# Designing a minibinder against an FmdB zinc ribbon protein

The target is the regulatory protein FmdB zinc ribbon domain-containing protein from Lachnospiraceae.

Target sequence: MMYMHYCKPCHRVHMLNGHKMTCPKCGGSITELRIPYMEYVSMDMDERNAFKTRCADETQLKELSTTYRMYKYSKWYKELHG

Starting binder: SERRRLIRKVIAMIPELRDQFEIVAMNANDEDEDDPPPPPSNPEASEEAQFVLFLLQRQIVKYERILAALLQ

Backbone model:
């Protein structure tokens, strides 16, 4: 399953298989976004630029971030991946 | 001026789409991460990744054609 991610150091949105923690370009920490990848690929130029600007804003990035990322650092995720 | 603004947008968009294409291709079969990605033409590449690669390629060609038209 492909999921959306944002790399703050690169200022780039990435579509990656699975729930990734590391940017494939710079190796930095990335944030998984809750927007489905199909919604992103349906955006035009202006929409994609506006979306990337939202990701760059720390407050809006929190709103765009998946609860799954927070859940991944939870007890449940650690028990599964050890 | 509007034409010039659009030209700048398209020139900036094309390399971003190519970068996204390469990253999707590199990670096409990596659902759990740690395995190296197969070649982009791998038949077991996820249907999702194959579809996204197809869309990105079409978008790149579309914007290249738009740019060519704007520069005439």
């Amino acid at each position: 399953m492909m999921y959306m991610h944002y790399c703050k150091p690169c200022h780039r949105v990435h579509m990656l298989n699975g729930h990734k923690m590391t940017c494939p370009k710079c190796g930095g920490s990335i944030t998984e976004l809750r927007i489905p990848y199909m919604e992103y690929v349906s955006m035009d130029m202006d929409e994609r630029n506006a979306f990337k600007t939202r990701c760059a804003d720390e407050t809006q990035l929190k709103e765009l971030s998946t609860t799954y990322r927070m859940y991944k650092y939870s007890k449940w995720y650690k028990e599964l991946h050890g | 001026s509007e034409r010039r603004r659009l030209i700048r947008k398209v020139i900036a968009m094309i390399p971003e789409l190519r970068d996204q294409f390469e990253i999707v291709a590199m990670n096409a079969n990596d659902e759990d991460e740690d395995d190296p990605p197969p070649p982009p033409s791998n038949p077991e590449a996820s249907e999702e990744a194959q579809f996204v690669l197809f869309l990105l390629q079409r978008q790149i060609v579309k914007y290249e054609r738009i740019l060519a038209a704007l520069l005439q």

All structures and binding changes here are computed by a model that judges predicted interfaces, and none is measured.

## The two helices and the loop between them

What does N27Y + V52A do to the starting binder, the first parent sequence?

Prediction: The mutant ranks far lower. Binder V52, in the second helix, rests against target M2, M15 and Y37, while binder N27, in the first, only grazes the target. Alanine may leave that hydrophobic patch underfilled in this setting, but the mutant has no reliable pose to confirm it.

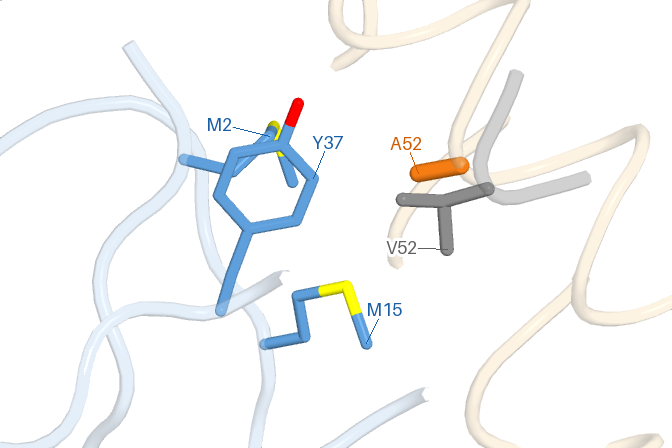
Binder V52A beside target M2, M15 and Y37, with the old side chain gray, the new one orange and target residues blue. The close-ups each come from a single predicted structure, whose polar contacts are dashed; the text follows the consensus of the predictions, so the two can differ.

How does D19Q + D30H compare with the parent sequence?

Prediction: The modelled interface deteriorates. Binder D19 in the first helix and D30 in the loop form salt bridges with target K25 and K20, respectively. Both bridges disappear and the binder shifts. New contacts with target N17, V41 and M45 apparently fail to compensate.

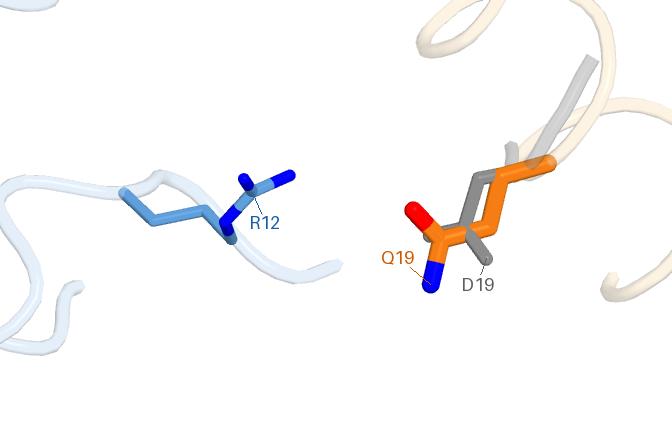
Binder D19Q near target R12, with the old binder laid onto the new pose.

What follows from E31M + V52N + Q59L?

Prediction: These swaps are predicted to impair binding severely. Binder V52 turns polar beside a hydrophobic patch, and leucine cannot make the hydrogen bonds from binder Q59 to target R48 and the V41 backbone. Binder E31, in the loop, has little contact to lose. With no dependable pose, the two helix swaps are only plausible causes.

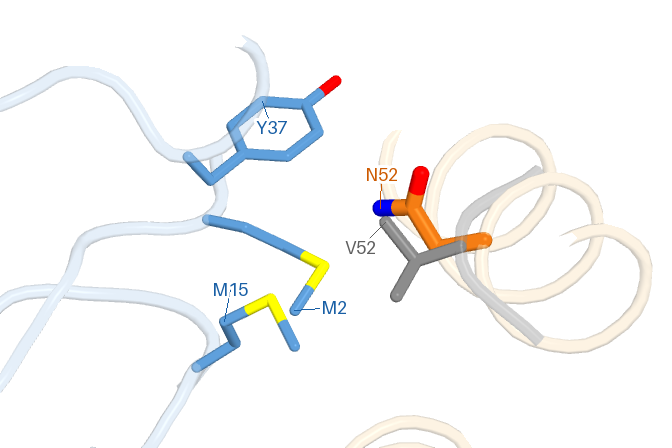
Binder V52N laid onto the earlier pose, beside target M2, M15 and Y37.

Where does V10A + E16Q + E33D rank?

Prediction: It ranks lower, and its placement is uncertain. In the parent sequence, V10 leans on target M45 and E16 pairs with target K52, while loop residue E33 has no lasting partner. Less hydrophobic bulk or the missing charge on the first helix could account for the decline.

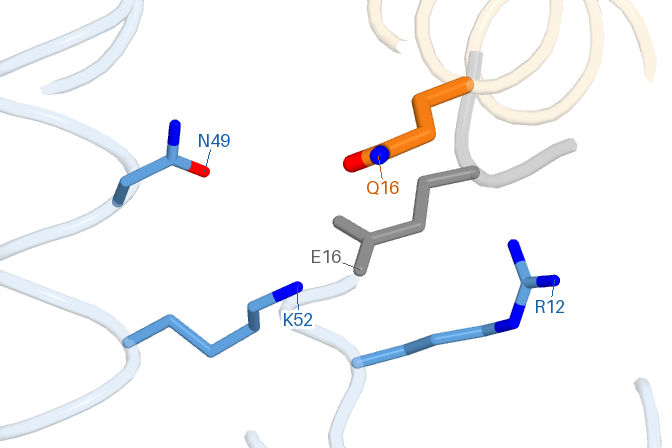
Binder E16Q with target R12, N49 and K52.

What is the effect of L17R + E31G + E48I?

Prediction: The modelled interface deteriorates sharply, leaving no trustworthy pose. Binder L17 and E31 only brush the target, but E48, in the second helix, hydrogen-bonds to the backbone of target M1 and M2. Isoleucine's side chain cannot do that, which makes it a suspect, though the other swaps may contribute.

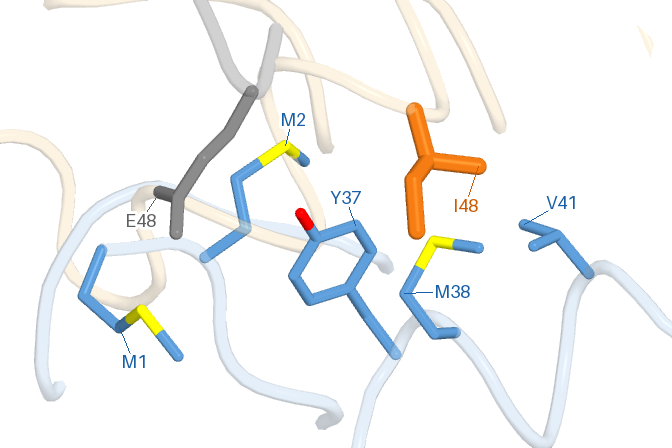
Binder E48I laid onto the earlier pose, among target M1, M2, Y37, M38 and V41.

## Around target R12 and K25

How does the binder fare with D19N + Q57R?

Prediction: The pair is predicted to impair binding. Binder N19 touches target R12 and holds target K25 by a hydrogen bond instead of a salt bridge. Binder position 57 has no steady contact before or after, and binder Q20 gains a hydrogen bond to target R48. These contacts do not clearly explain the decline.

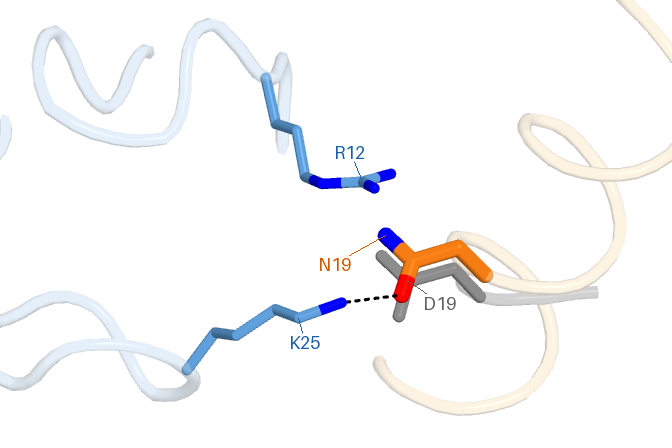
Binder D19N with target R12 and K25.

What happens with P15D + D19N?

Prediction: The mutant ranks higher and becomes the parent sequence. Binder D15 forms a salt bridge with target R12 where proline had no steady contact, and binder N19 turns from target K25 to R12. The first helix also gains contacts with target V13, H14 and R48. The new charge pair is a reasonable explanation, although neither swap is tested alone.

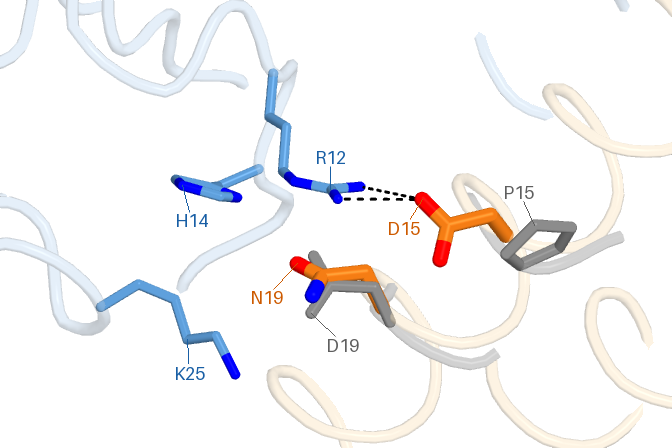
Binder P15D + D19N with target R12, H14 and K25.

## The target's N-terminus and the binder's loop

How does E16D + D34T + E48F compare with this parent sequence?

Prediction: It ranks far lower. Binder F48 still touches target Y37 but loses glutamate's hydrogen bonds to that residue and the target M2 backbone. Binder D16 keeps a bridge to target R12 but not K52, and binder T34 meets target H19. Binder Q20 also changes hydrogen-bond partners. The polar contacts lost at position 48 may matter, but several things change at once.

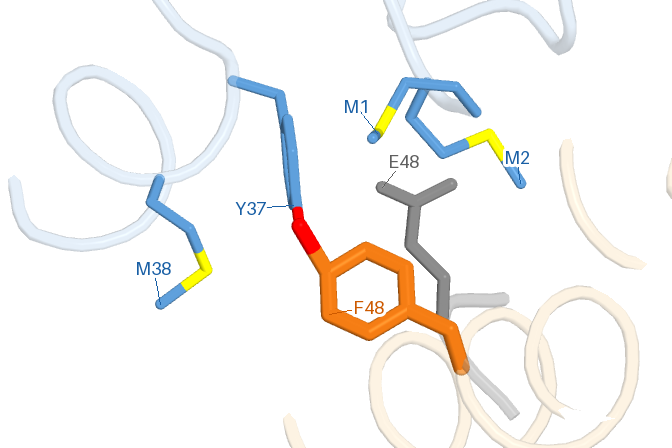
Binder E48F beside target M1, M2, Y37 and M38.

What does E16A + D30S + E48A do?

Prediction: It is predicted to impair binding greatly. Binder A16 loses the salt bridges to target R12 and K52, and binder A48 scarcely reaches target M2 and Y37. Binder S30 trades a bridge to target K20 for hydrogen bonds to K20 and N17, and the pose moves. Removing these acids probably sacrifices too much polar pairing.

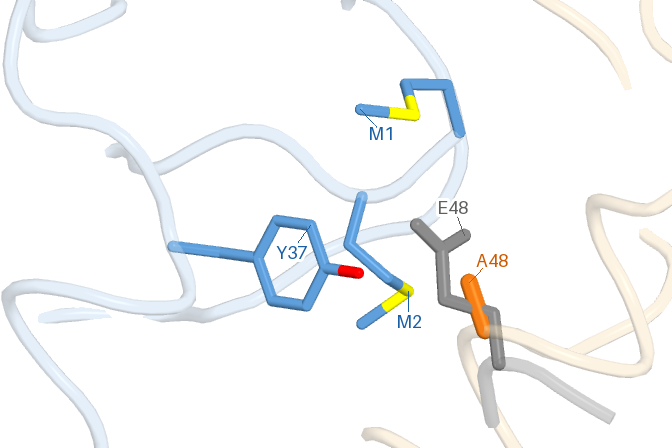
Binder E48A beside target M1, M2 and Y37.

What comes of N27Y + S41A?

Prediction: The modelled interface deteriorates. Binder Y27 lies against target P24 and makes a backbone hydrogen bond to target N17, more contact than asparagine offers. Binder position 41, in the loop, stays unengaged, while binder I23 loses target H14. With other contacts gained as well, the reason for the decline is unclear.

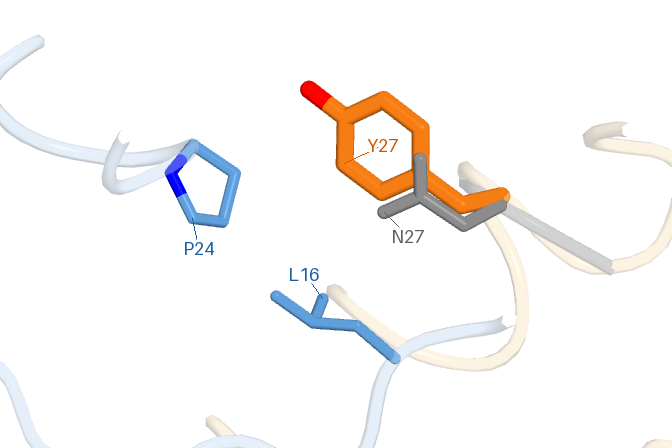
Binder N27Y near target L16 and P24.

Where does D15R + D34F rank?

Prediction: This mutant ranks lower. Binder R15 loses the salt bridge to target R12, and neighbouring contacts with target R12, V13 and H14 go too. Binder F34, like the aspartate it replaces, finds no steady partner. A positive charge near target R12 may loosen this stretch of the first helix.

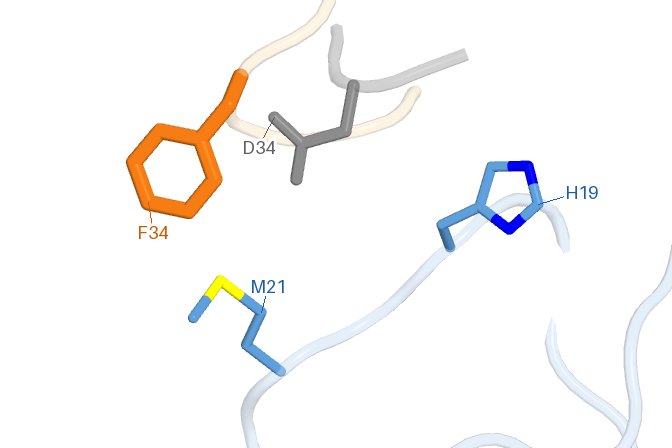
Binder D34F with target H19 and M21.

## The surface around target M15, Y37 and Y40

What is the effect of Q20M + P37N?

Prediction: The rank is essentially unchanged, so the parent sequence stays. Binder Q20 hydrogen-bonds to target Y40 and the V13 backbone, whereas methionine settles against target M15 and Y40. Binder position 37, in the loop, has no lasting contact either way. Nonpolar packing may roughly repay the lost bonds.

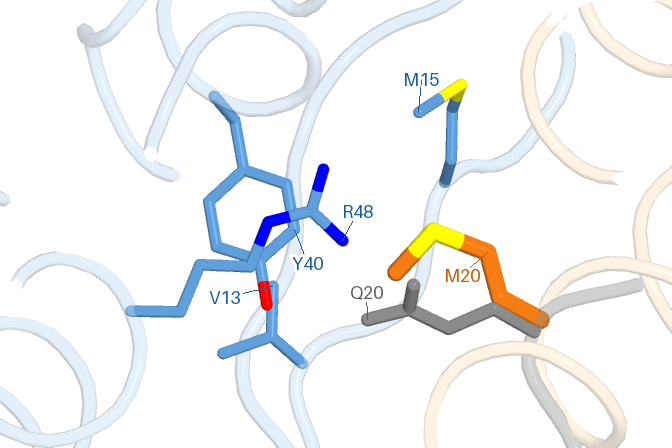
Binder Q20M among target V13, M15, Y40 and R48.

How does D35E + E48Y + L56F fare?

Prediction: The modelled interface deteriorates badly, and no reliable pose emerges. Binder D35 has no steady partner, but E48 bonds to target M2 and Y37, and binder L56 sits against target M15. Aromatic rings at these second-helix positions may crowd the surface, besides removing the acid at 48.

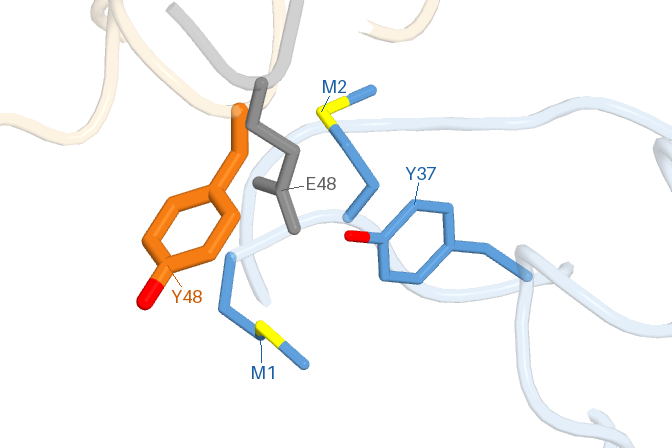
Binder E48Y beside target M1, M2 and Y37.

What happens with E16D + Q20N + E48D?

Prediction: The swaps are predicted to improve binding, and all are carried forward. Each shortens a side chain by one carbon while keeping its functional group. Binder D16 leaves target R12 and K52 for a salt bridge with target R48 and a hydrogen bond to Y40. Binder N20 keeps target V13 and M15 and bonds to R48 instead of Y40, while binder Q59 releases R48. Binder D48 retains the bond to the target M2 backbone. The shorter groups seem to fit well together, but none can take sole credit.

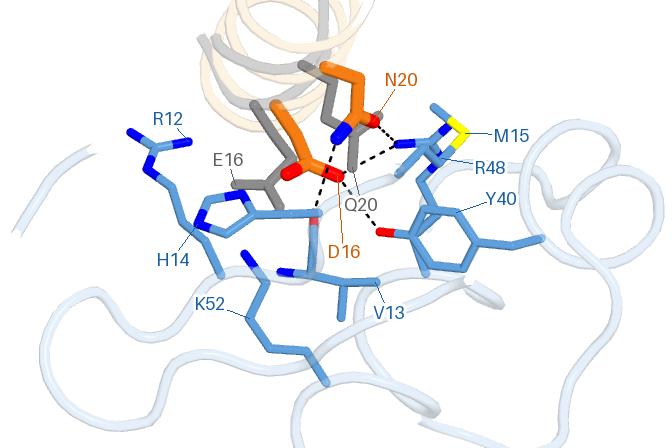
Binder E16D + Q20N with target R12, V13, M15, Y40, R48 and K52.

What does N20W + D34Y + A49Y do to the new parent sequence?

Prediction: The mutant ranks far lower and cannot be placed with confidence. Tryptophan replaces the small amide that bonds to target V13 and R48. Binder A49 only skims target M2, and binder D34 has no steady contact. Lost hydrogen bonds or excess bulk could be responsible.

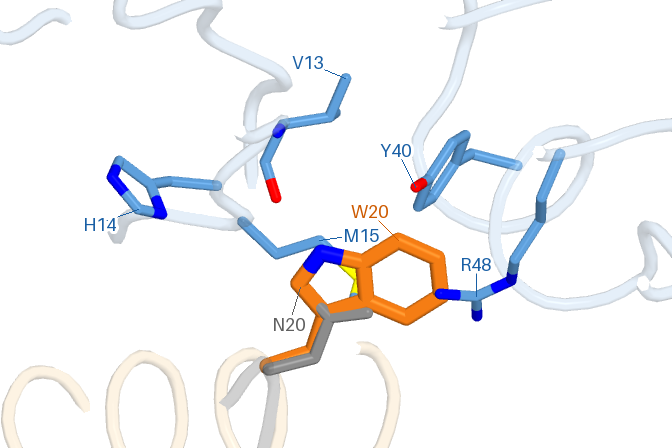
Binder N20W laid onto the earlier pose, among target V13, H14, M15, Y40 and R48.

What follows from I23A + N27Y + V52A?

Prediction: The modelled interface improves, and this mutant becomes the parent sequence. The binder shifts, so that position 23 leaves target H14, P24 and K25 for M15. Binder Y27 nestles against target M2 and N17, with a backbone-to-backbone hydrogen bond to M1. Binder A52 meets target M38 and V41 in place of M15 and Y37, while contacts with target R12 and V13 are lost.

N27Y + V52A ranks far lower in the starting binder, so context matters. The smaller residue at 23 may permit the new seating, though the swaps inherited along the way could also contribute.

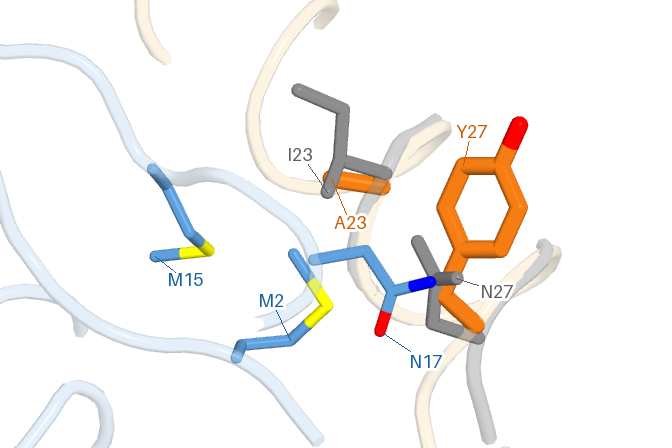
Binder I23A + N27Y near target M2, M15 and N17, with the old binder laid onto the new pose.

How does L6M + D16E + R18Y compare?

Prediction: It ranks about the same, and the swaps are not kept. Binder E16 holds target Y40 and R48 and adds a bridge to K52. Binder position 6 still only grazes target M45, and binder position 18 remains unengaged. The pose shifts and binder A23 loses target M15, so gains and losses may cancel.

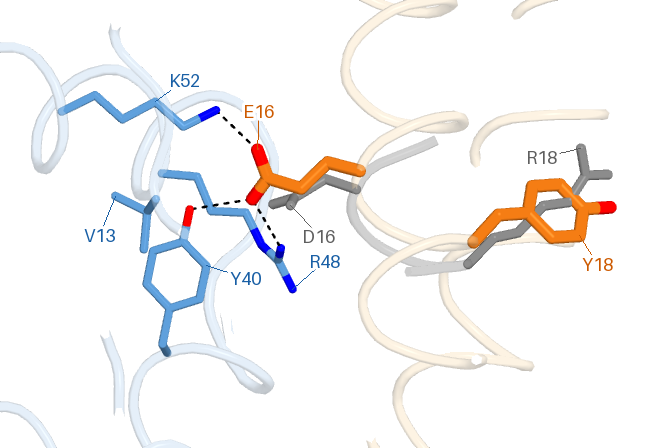
Binder D16E + R18Y with target V13, Y40, R48 and K52.

## The whole interface

The best design carries P15D + E16D + D19N + Q20N + I23A + N27Y + E48D + V52A. It ranks far higher than the start, and its interface is predicted with confidence.

Final binder: SERRRLIRKVIAMIDDLRNNFEAVAMYANDEDEDDPPPPPSNPEASEDAQFALFLLQRQIVKYERILAALLQ

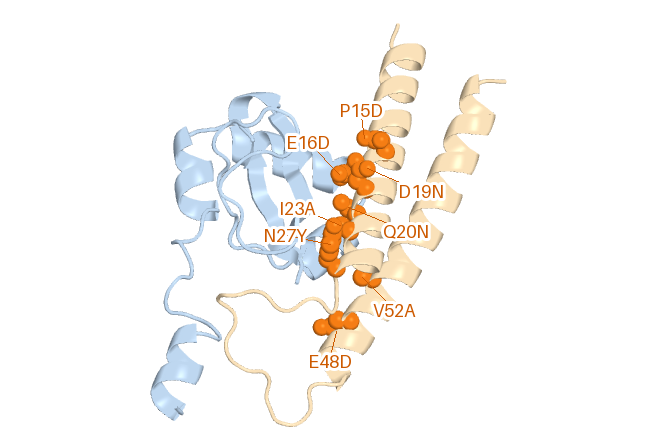
The final complex, with the target pale blue, the binder pale orange and side chains that differ from the start as orange spheres.

The predictions favor hydrophobic contact along both binder helices. Binder V10, M13 and Y63 cover target M45, while binder F51, A52, L55 and L56 cover target M38 and V41. Small residues at binder 23 and 52 are favored as a set with tyrosine at 27, which lies against target M2 and N17.

Among polar contacts, they favor an acid at binder 16 for target Y40 and R48, and a small amide at binder 20 beside target M15 and R48, although methionine is tolerated there in an earlier parent sequence. Binder Q59 and Y63 bond to the target backbone, and binder loop residues D30 and D32 reach target M1, N17 and Y3. An acid at binder 48 also appears preferable: every mutant without one ranks far lower, though each carries other swaps, and the final contact with target M38 does not explain the preference.

The predictions disfavor combinations that strip away interface acids, put arginine at binder 15, make binder 52 polar, or add aromatic bulk at binder 20, 48, 49 or 56. Since every swap is tested in company, these preferences are best applied to groups of neighbouring residues.